A methionine on a β-strand is the landmark of this site on eukaryotic translation initiation factor 5A from Branchiostoma floridae. In the starting model, an 82-residue helical minibinder gathered several side chains around it, while also reaching the target's N-terminal helix and tyrosine-rich C-terminal tail. Every structure and ranking here came from computer prediction, with no experimental check.

Target sequence: MADALYLILTLTLLRSTYGEFESTNEAGAKCTYPMQASRLRQNDHVMLKGRPCKIVEIGSVAEEKHGHSKVTIVGVDIFTGQKYEEVVPSTHICDAPHVSRKVYPVMGVSDGVLETMDDEGRLRRDWKLPEGDLGKEIQTRVDRGDVNFLVTALSACGEEKVVGTKEYNYY

Starting binder: SKAIELNSQIIEAFKELDEVNKKPNADEERKKIIEEIFRLAKELREELKSQGEKEAALEVSVEVWARLFNLEKRRKEYMAAQ

The two are predicted to dock like this:
């Protein structure tokens, strides 16, 4: 209707008055960085069996014959939840993934597809509504008209997953 | 119309937010204005949906969030310069 067009135009003018939405575009050339095994700590991230993992257990074991310690690493794939274990020399250079968490405002859900806004102010429809309790929560909030919440997306090495909801931080 | 009145109120709330963002220690005042913006945006989306304007309702949320992000960035830059 004419009212809707007028409202969009006036909101666009308000945006110009308060400044433009600044988009950030990060083109990462490498998804991992080198990390010596002896420097790894619990809750750090490391590639195990080609998968980005969060370390849930890490410990050293001295090797009697050679006097060099080994590091036992137990990690959980941050996307699939699969557990992996590796034992490496403490001097081993591991690959540590760049793990990011980004939040995206929820605009709605259409035909089981999340509608979000990216860092550039563009509407995205790339994700299906998550299954299970998280998806039910998002759908319920959208159905009651909530406009003030975000989803958290976990990203590493070209993979993304919606892992939760978040409230807007007023502070 | 109701939609036009709501839009005008959102515009005024963003103007007020921009001024409050220049104040130190104004977290509660800023919170109240942002809560008001979201409340008005919800009402505007409901009104637009009742008129069959579903895409315009979606664009309200896009514009509100884009403005909030830009104002927050400007607030942080302003506070860092103080």
């Amino acid at each position: 209707m004419a009212d809707a067009l007028y409202l969009i135009l006036t909101l666009t003018l308000l945006r110009s008055t308060y400044g433009e939405f600044e988009s950030t575009n990060e083109a990462g050339a490498k998804c991992t960085y080198p990390m010596q095994a002896s420097r790894l700590r619990q809750n750090d991230h490391v590639m195990l069996k080609g998968r980005p993992c969060k370390i849930v257990e890490i410990g050293s074991v001295a090797e009697e014959k050679h006097g060099h310690s080994k590091v036992t690493i137990v990690g959980v794939d941050i996307f699939t939840g699969q557990k992996y274990e590796e034992v490496v020399p403490s001097t081993h250079i591991c690959d540590a993934p760049h793990v990011s968490r980004k939040v995206y405002p929820v605009m709605g859900v259409s035909d089981g597809v999340l509608e979000t806004m990216d860092d550039e102010g563009r509407l995205r429809r790339d994700w299906k509504l998550p299954e299970g309790d998280l998806g039910k929560e998002i759908q319920t909030r959208v159905d009651r008209g909530d406009v003030n919440f975000l989803v958290t997306a976990l990203s590493a090495c070209g993979e993304e997953k919606v892992v939760g909801t978040k409230e807007y931080n007023y502070y | 119309s109701k939609a036009i009145e709501l839009n005008s109120q959102i515009i005024e709330a963003f103007k007020e937010l921009d001024e409050v963002n220049k104040k130190p220690n104004a977290d509660e005042e800023r919170k109240k204005i942002i809560e008001e913006i979201f409340r008005l945006a919800k009402e505007l989306r409901e009104e637009l949906k009742s008129q069959g304007e579903k895409e315009a309702a979606l664009e309200v949320s896009v514009e509100v969030w884009a403005r909030l992000f830009n104002l927050e960035k400007r607030r942080k830059e302003y506070m860092a310069a103080q």

That methionine is the target's M107. Each mutant was built on the running best and compared with it, and every swap was in the binder.

## Mutant 1: L48I/L58W

L48, in the binder's second helix, rested against target L7, while L58, in the third, lay on target M107 and L123. The mutant ranked far lower than the starting design.

No reliable binding pose emerged, so there were no new contacts to read. Tryptophan may have been too bulky for the space beside M107, or β-branched isoleucine may have disturbed the helix packing. The pair could not separate these explanations.

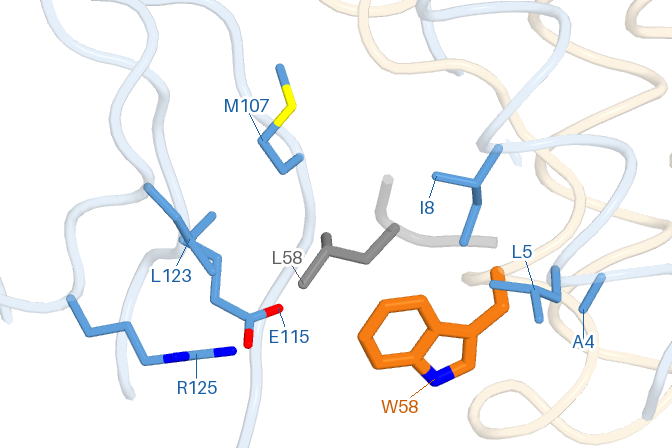
L58W overlaid on the starting pose near target M107, E115, L123 and R125, with the old side chain gray, the new one orange and target residues blue. Here and below, any dashes link polar atoms that lie close in one sampled model; the text follows the consensus of the predictions, so the two can differ.

## Mutant 2: I10K/I11S

In the binder's first helix, I10 only grazed target L11, and I11 leaned on target T10. Making both polar left the ranking about level, so the starting design stayed.

Neither new side chain held a steady contact, and the pose shifted. Binder R45 moved its backbone hydrogen bond from target M107 to G145, and F38 lost target V147, while binder E59 and E63 picked up target L11 and L14, respectively. The isoleucines were probably peripheral, or the new pose made up for their loss.

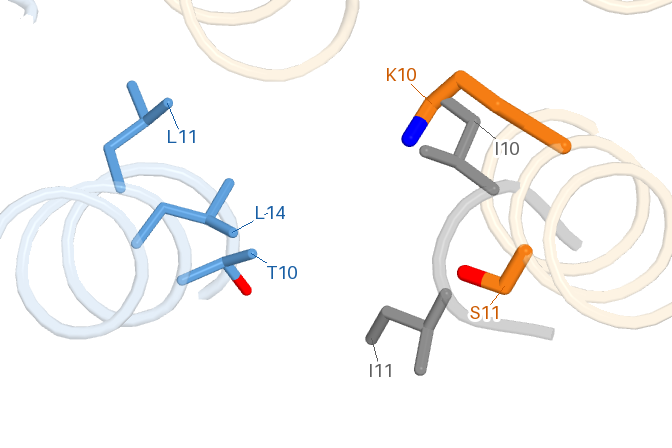
I10K/I11S beside target T10, L11 and L14.

## Mutant 3: F38T

F38, in the second helix, sat among target V147, N148, Y168 and Y170. With threonine there, the design ranked much lower.

The model could no longer place the binder with confidence. This swap came alone, so the loss belonged to position 38. A phenyl ring can bridge a loop and nearby tyrosines with one broad nonpolar surface, and small, polar threonine presumably left that space unfilled.

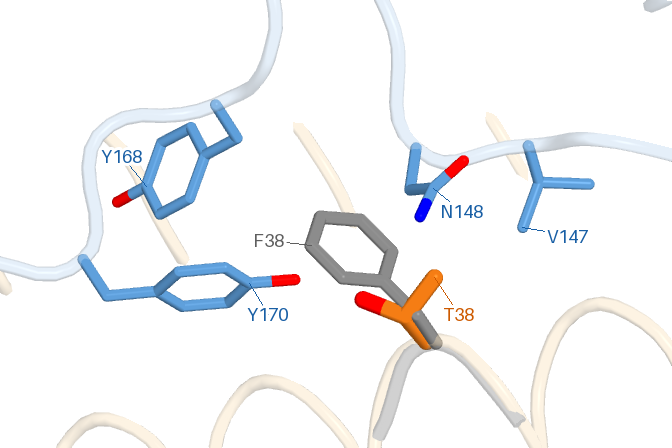
F38T laid onto the starting pose, with target V147, N148, Y168 and Y170.

## Mutant 4: K54R

K54, near the start of the third helix, had no lasting contact with the target. The arginine mutant ranked higher and became the running best.

R54 formed a salt bridge with target E115 and a hydrogen bond to the backbone of V109. Binder E55 also paired with target R125, and L58 reached E115. Since the charge was unchanged, the likely advantage was geometry: arginine's flat guanidinium group can donate hydrogen bonds in several directions at once. That apparently outweighed sitting near the positive R125.

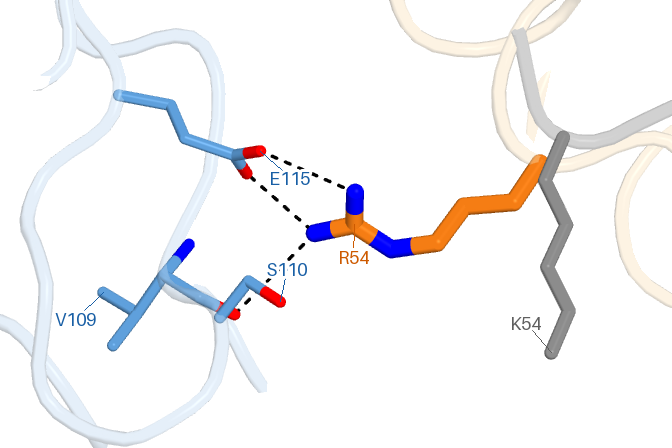
K54R with target V109, S110 and E115.

## Mutant 5: L58V/R67T

L58 now touched target M107 and E115, whereas R67, farther along the third helix, made no consistent contact. This pair ranked higher again and took over as the running best, carrying K54R with it.

V58 settled against target L123, and T67 against L14, R15 and Y18. The binder's first helix gained too, with N7 hydrogen-bonding to target T10 and touching L11, and F14 meeting target L14. Removing a long, positive side chain near target R15 may have let the helices sit closer, and valine may have fitted its spot more easily. Neither swap was tested alone, so the credit stayed shared.

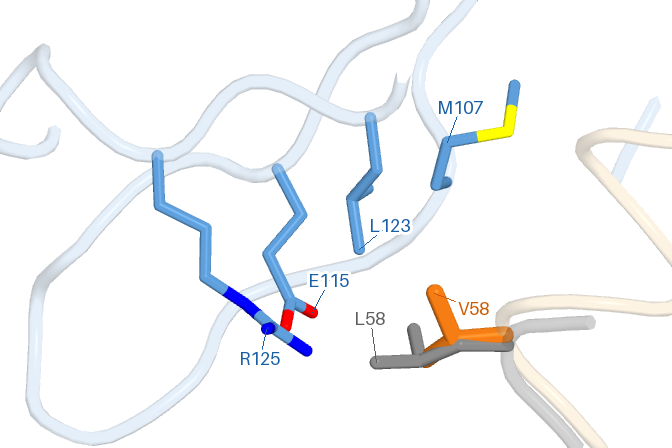
L58V with target M107, E115, L123 and R125.

## Mutant 6: D18S

D18, in the first helix, lay against target Y18. Serine made no real difference to the ranking and was not kept.

S18 touched the same tyrosine, and binder R74 gained a hydrogen bond to the backbone of target T17. The contact with Y18 seemingly did not need a negative charge.

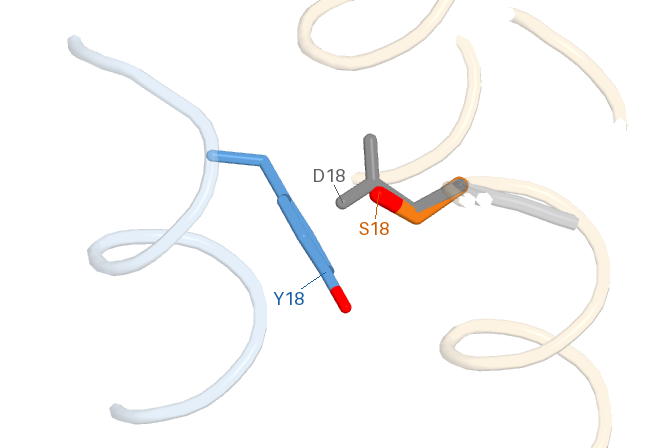
D18S next to target Y18.

## Mutant 7: F69T/L71M

Late in the third helix, F69 covered target F21, P105 and M117, and L71 touched target Y18. The mutant ranked about even with the running best, which stayed in place.

T69 retained only F21, while M71 stayed on Y18. Binder L68 gained target Y168, and T67 lost Y18. The phenylalanine-to-threonine change that was so costly at 38 was tolerated here, at least in this pair, which suggested that F69 carried less of the interface.

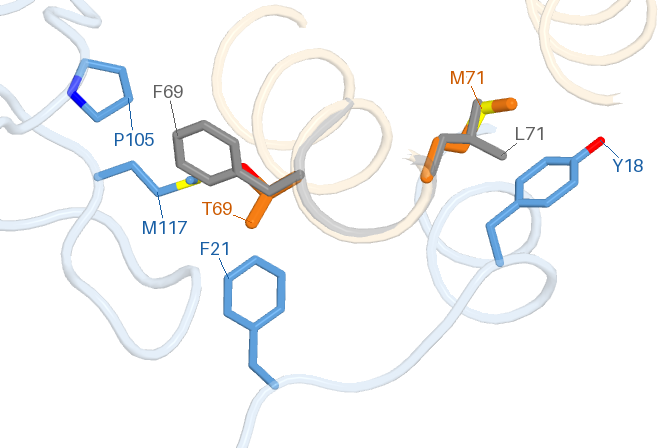
F69T/L71M among target Y18, F21, P105 and M117.

## Mutant 8: W65M

W65, midway along the third helix, nestled among target P105, M107, M117, N148, L150 and Y168 and hydrogen-bonded to the backbone of V147. Methionine ranked lower and was dropped.

M65 kept P105, M107 and M117 but lost the rest, including the hydrogen bond. Despite small gains by binder V58 and E63, the second helix also loosened: I34 lost target Y168, K42 lost V147, and R45 lost its bond to the M107 backbone. Methionine offered a greasy surface, but it probably lacked the breadth and hydrogen-bond donor that this pocket suited.

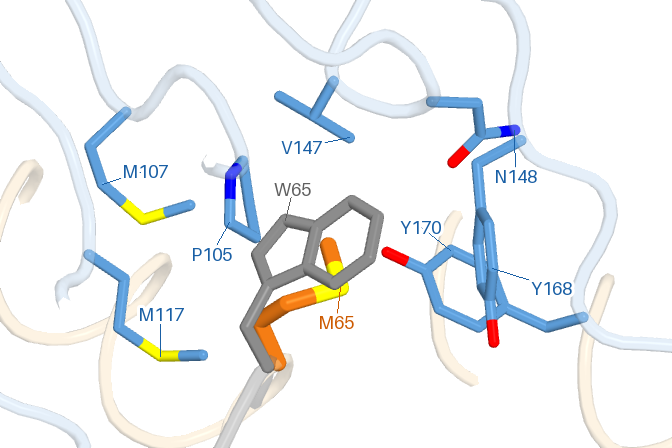
W65M with target P105, M107, M117, V147, N148, Y168 and Y170.

## Mutant 9: F14L/K31Y

Binder F14, in the first helix, touched target L14, and K31, in the second, lay along target Y170. Together the swaps ranked far lower.

The new leucine still met target L14, and Y31 contacted both Y170 and Y171. Binder D27 lost Y171, while I11 and K15 gained target T10 and L14, respectively. These modest changes did not explain so large a drop.

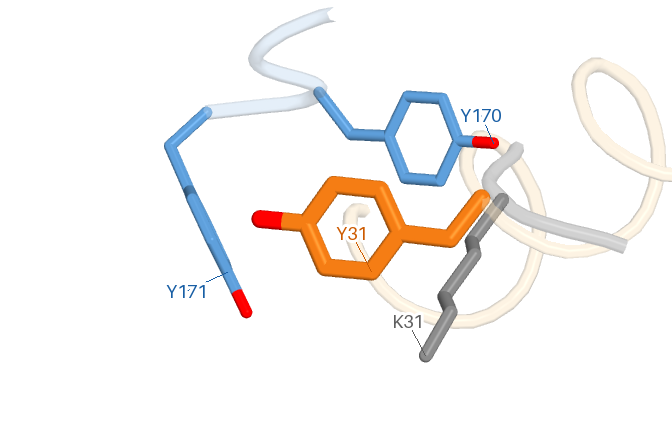
K31Y beside target Y170 and Y171.

## Mutant 10: F14L/F69M

Here the swap at binder F14, which sat on target L14, was paired with one at F69, which covered target F21, P105 and M117. The ranking was essentially unchanged, and neither was carried forward.

The leucine again held target L14, joined by binder K15. M69 kept F21 and M117 but lost P105, and binder T67 slipped off target Y18. Since F14L was tolerated here, K31Y became the likelier cause of the previous drop, though it was never tried alone.

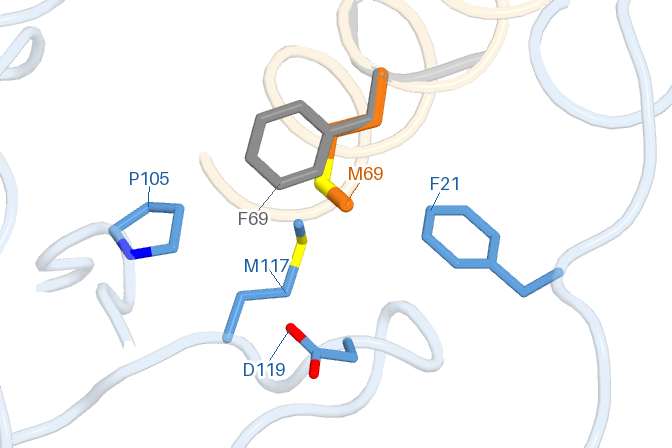
F69M with target F21, P105, M117 and D119.

## Mutant 11: E28K/R54M

E28, in the second helix, barely brushed target Y171. R54 bonded to target E115 and the V109 backbone, close to R125. This mutant ranked lower than the running best.

Neither K28 nor M54 held a steady contact, although binder R30 gained a hydrogen bond to the backbone of target Y170. Methionine cannot supply arginine's charge or hydrogen-bond donors. Given the gain from K54R alone, losing R54 was the probable cause, but E28K may have contributed.

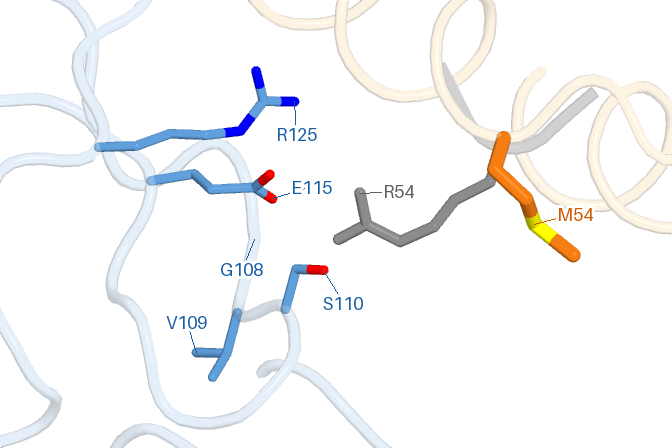
R54M near target V109, E115 and R125.

## Mutant 12: E55D/W65Y

E55 formed a salt bridge with target R125 while sitting near the like-charged E115. W65 filled the pocket by target M107 and bonded to the V147 backbone. The pair ranked on a par with the running best and was not adopted.

The shorter D55 lost steady contact, giving up both an attraction and a possible repulsion. Y65 lay against target P105, M107, M117, V147 and Y168 and hydrogen-bonded to the backbones of V147 and F149. Binder L68 also reached Y168. Tyrosine likely managed what methionine had not because it shares tryptophan's combination of an aromatic ring and a donor.

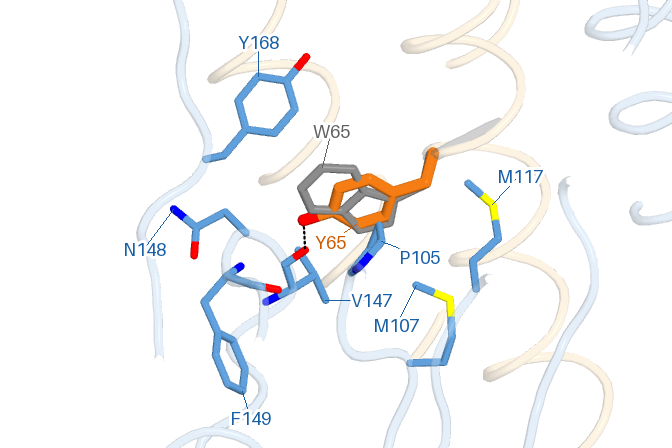
W65Y with target P105, M107, M117, V147, F149 and Y168.

## Mutant 13: I10L

Binder I10 made only glancing contact with target L11. Leucine ranked about the same, leaving the running best as it was.

L10 made fuller contact with L11. As lysine had also been tolerated here in an earlier pair, this position seemed to matter little.

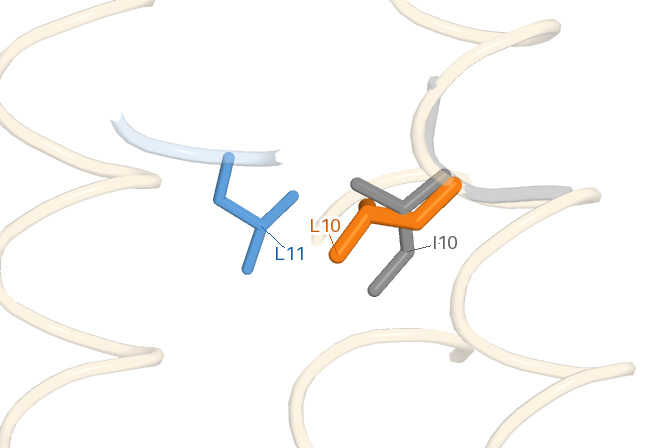
I10L against target L11.

## Mutant 14: K42R/E63Q

K42, in the second helix, bonded to the backbone of target R144 and touched G145 and V147. E63, in the third, lay on target L11 and T12, with a hydrogen bond to T12 and a salt bridge to R15. The ranking hardly moved, and the swaps were set aside.

R42 reproduced the lysine's contacts. Q63 stayed on L11 and T12, lost the bond to T12, and replaced the salt bridge with a hydrogen bond to R15. A neutral polar partner for R15 appeared to be enough.

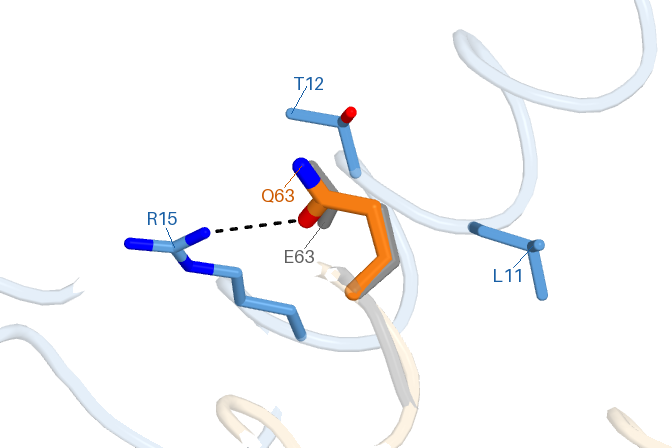
E63Q with target L11, T12 and R15.

## Mutant 15: N7H/N70L

Binder N7, in the first helix, touched target L7 and L11 and hydrogen-bonded to T10. N70, in the third, bonded to the backbones of target R15 and G19 and touched Y18, G19 and F21. This mutant ranked neither higher nor lower to any real degree and was not kept.

H7 preserved the asparagine's contacts and added a bond to the backbone of target L7. L70 gave up its hydrogen bonds but spread across target R15, Y18, G19, E20 and F21. The wider packing, or the histidine's extra bond, may have offset the loss.

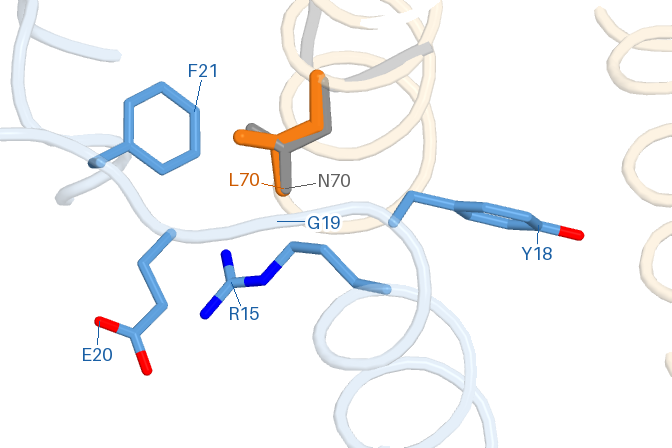
N70L with target R15, Y18, G19, E20 and F21.

## The overall best and what the target wants

The best design was mutant 5, carrying K54R/L58V/R67T. It ranked far higher than the start, and its interface was predicted with confidence.

Final binder: SKAIELNSQIIEAFKELDEVNKKPNADEERKKIIEEIFRLAKELREELKSQGEREAAVEVSVEVWATLFNLEKRRKEYMAAQ

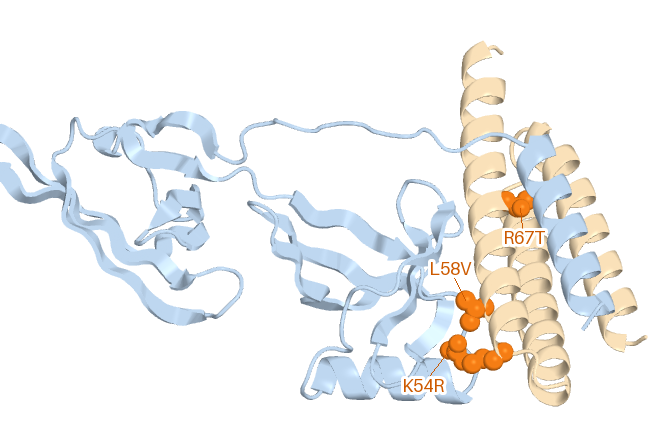
The final complex, with the target pale blue, the binder pale orange and the side chains that differ from the start as orange spheres.

The predictions favored an interface built on two aromatic anchors. Binder position 38 was best left as phenylalanine against target V147, N148 and Y168. Position 65 needed a ring with a hydrogen-bond donor, tryptophan or apparently tyrosine, to lie on target P105, M107 and M117 and bond to the V147 backbone. Beyond those, arginine at 54 was favored for reaching target E115 and the V109 backbone. Compact side chains at 58 and 67, facing target L123 and the N-terminal helix, were favored as a pair.

Binder positions 10, 11, 14, 18, 69 and 71 looked permissive, and similar polar residues served at 7, 42 and 63. The predictions argued against threonine at 38 and methionine at 65. Less firmly, because they came in pairs, they also argued against methionine at 54, tyrosine at 31, and L48I/L58W.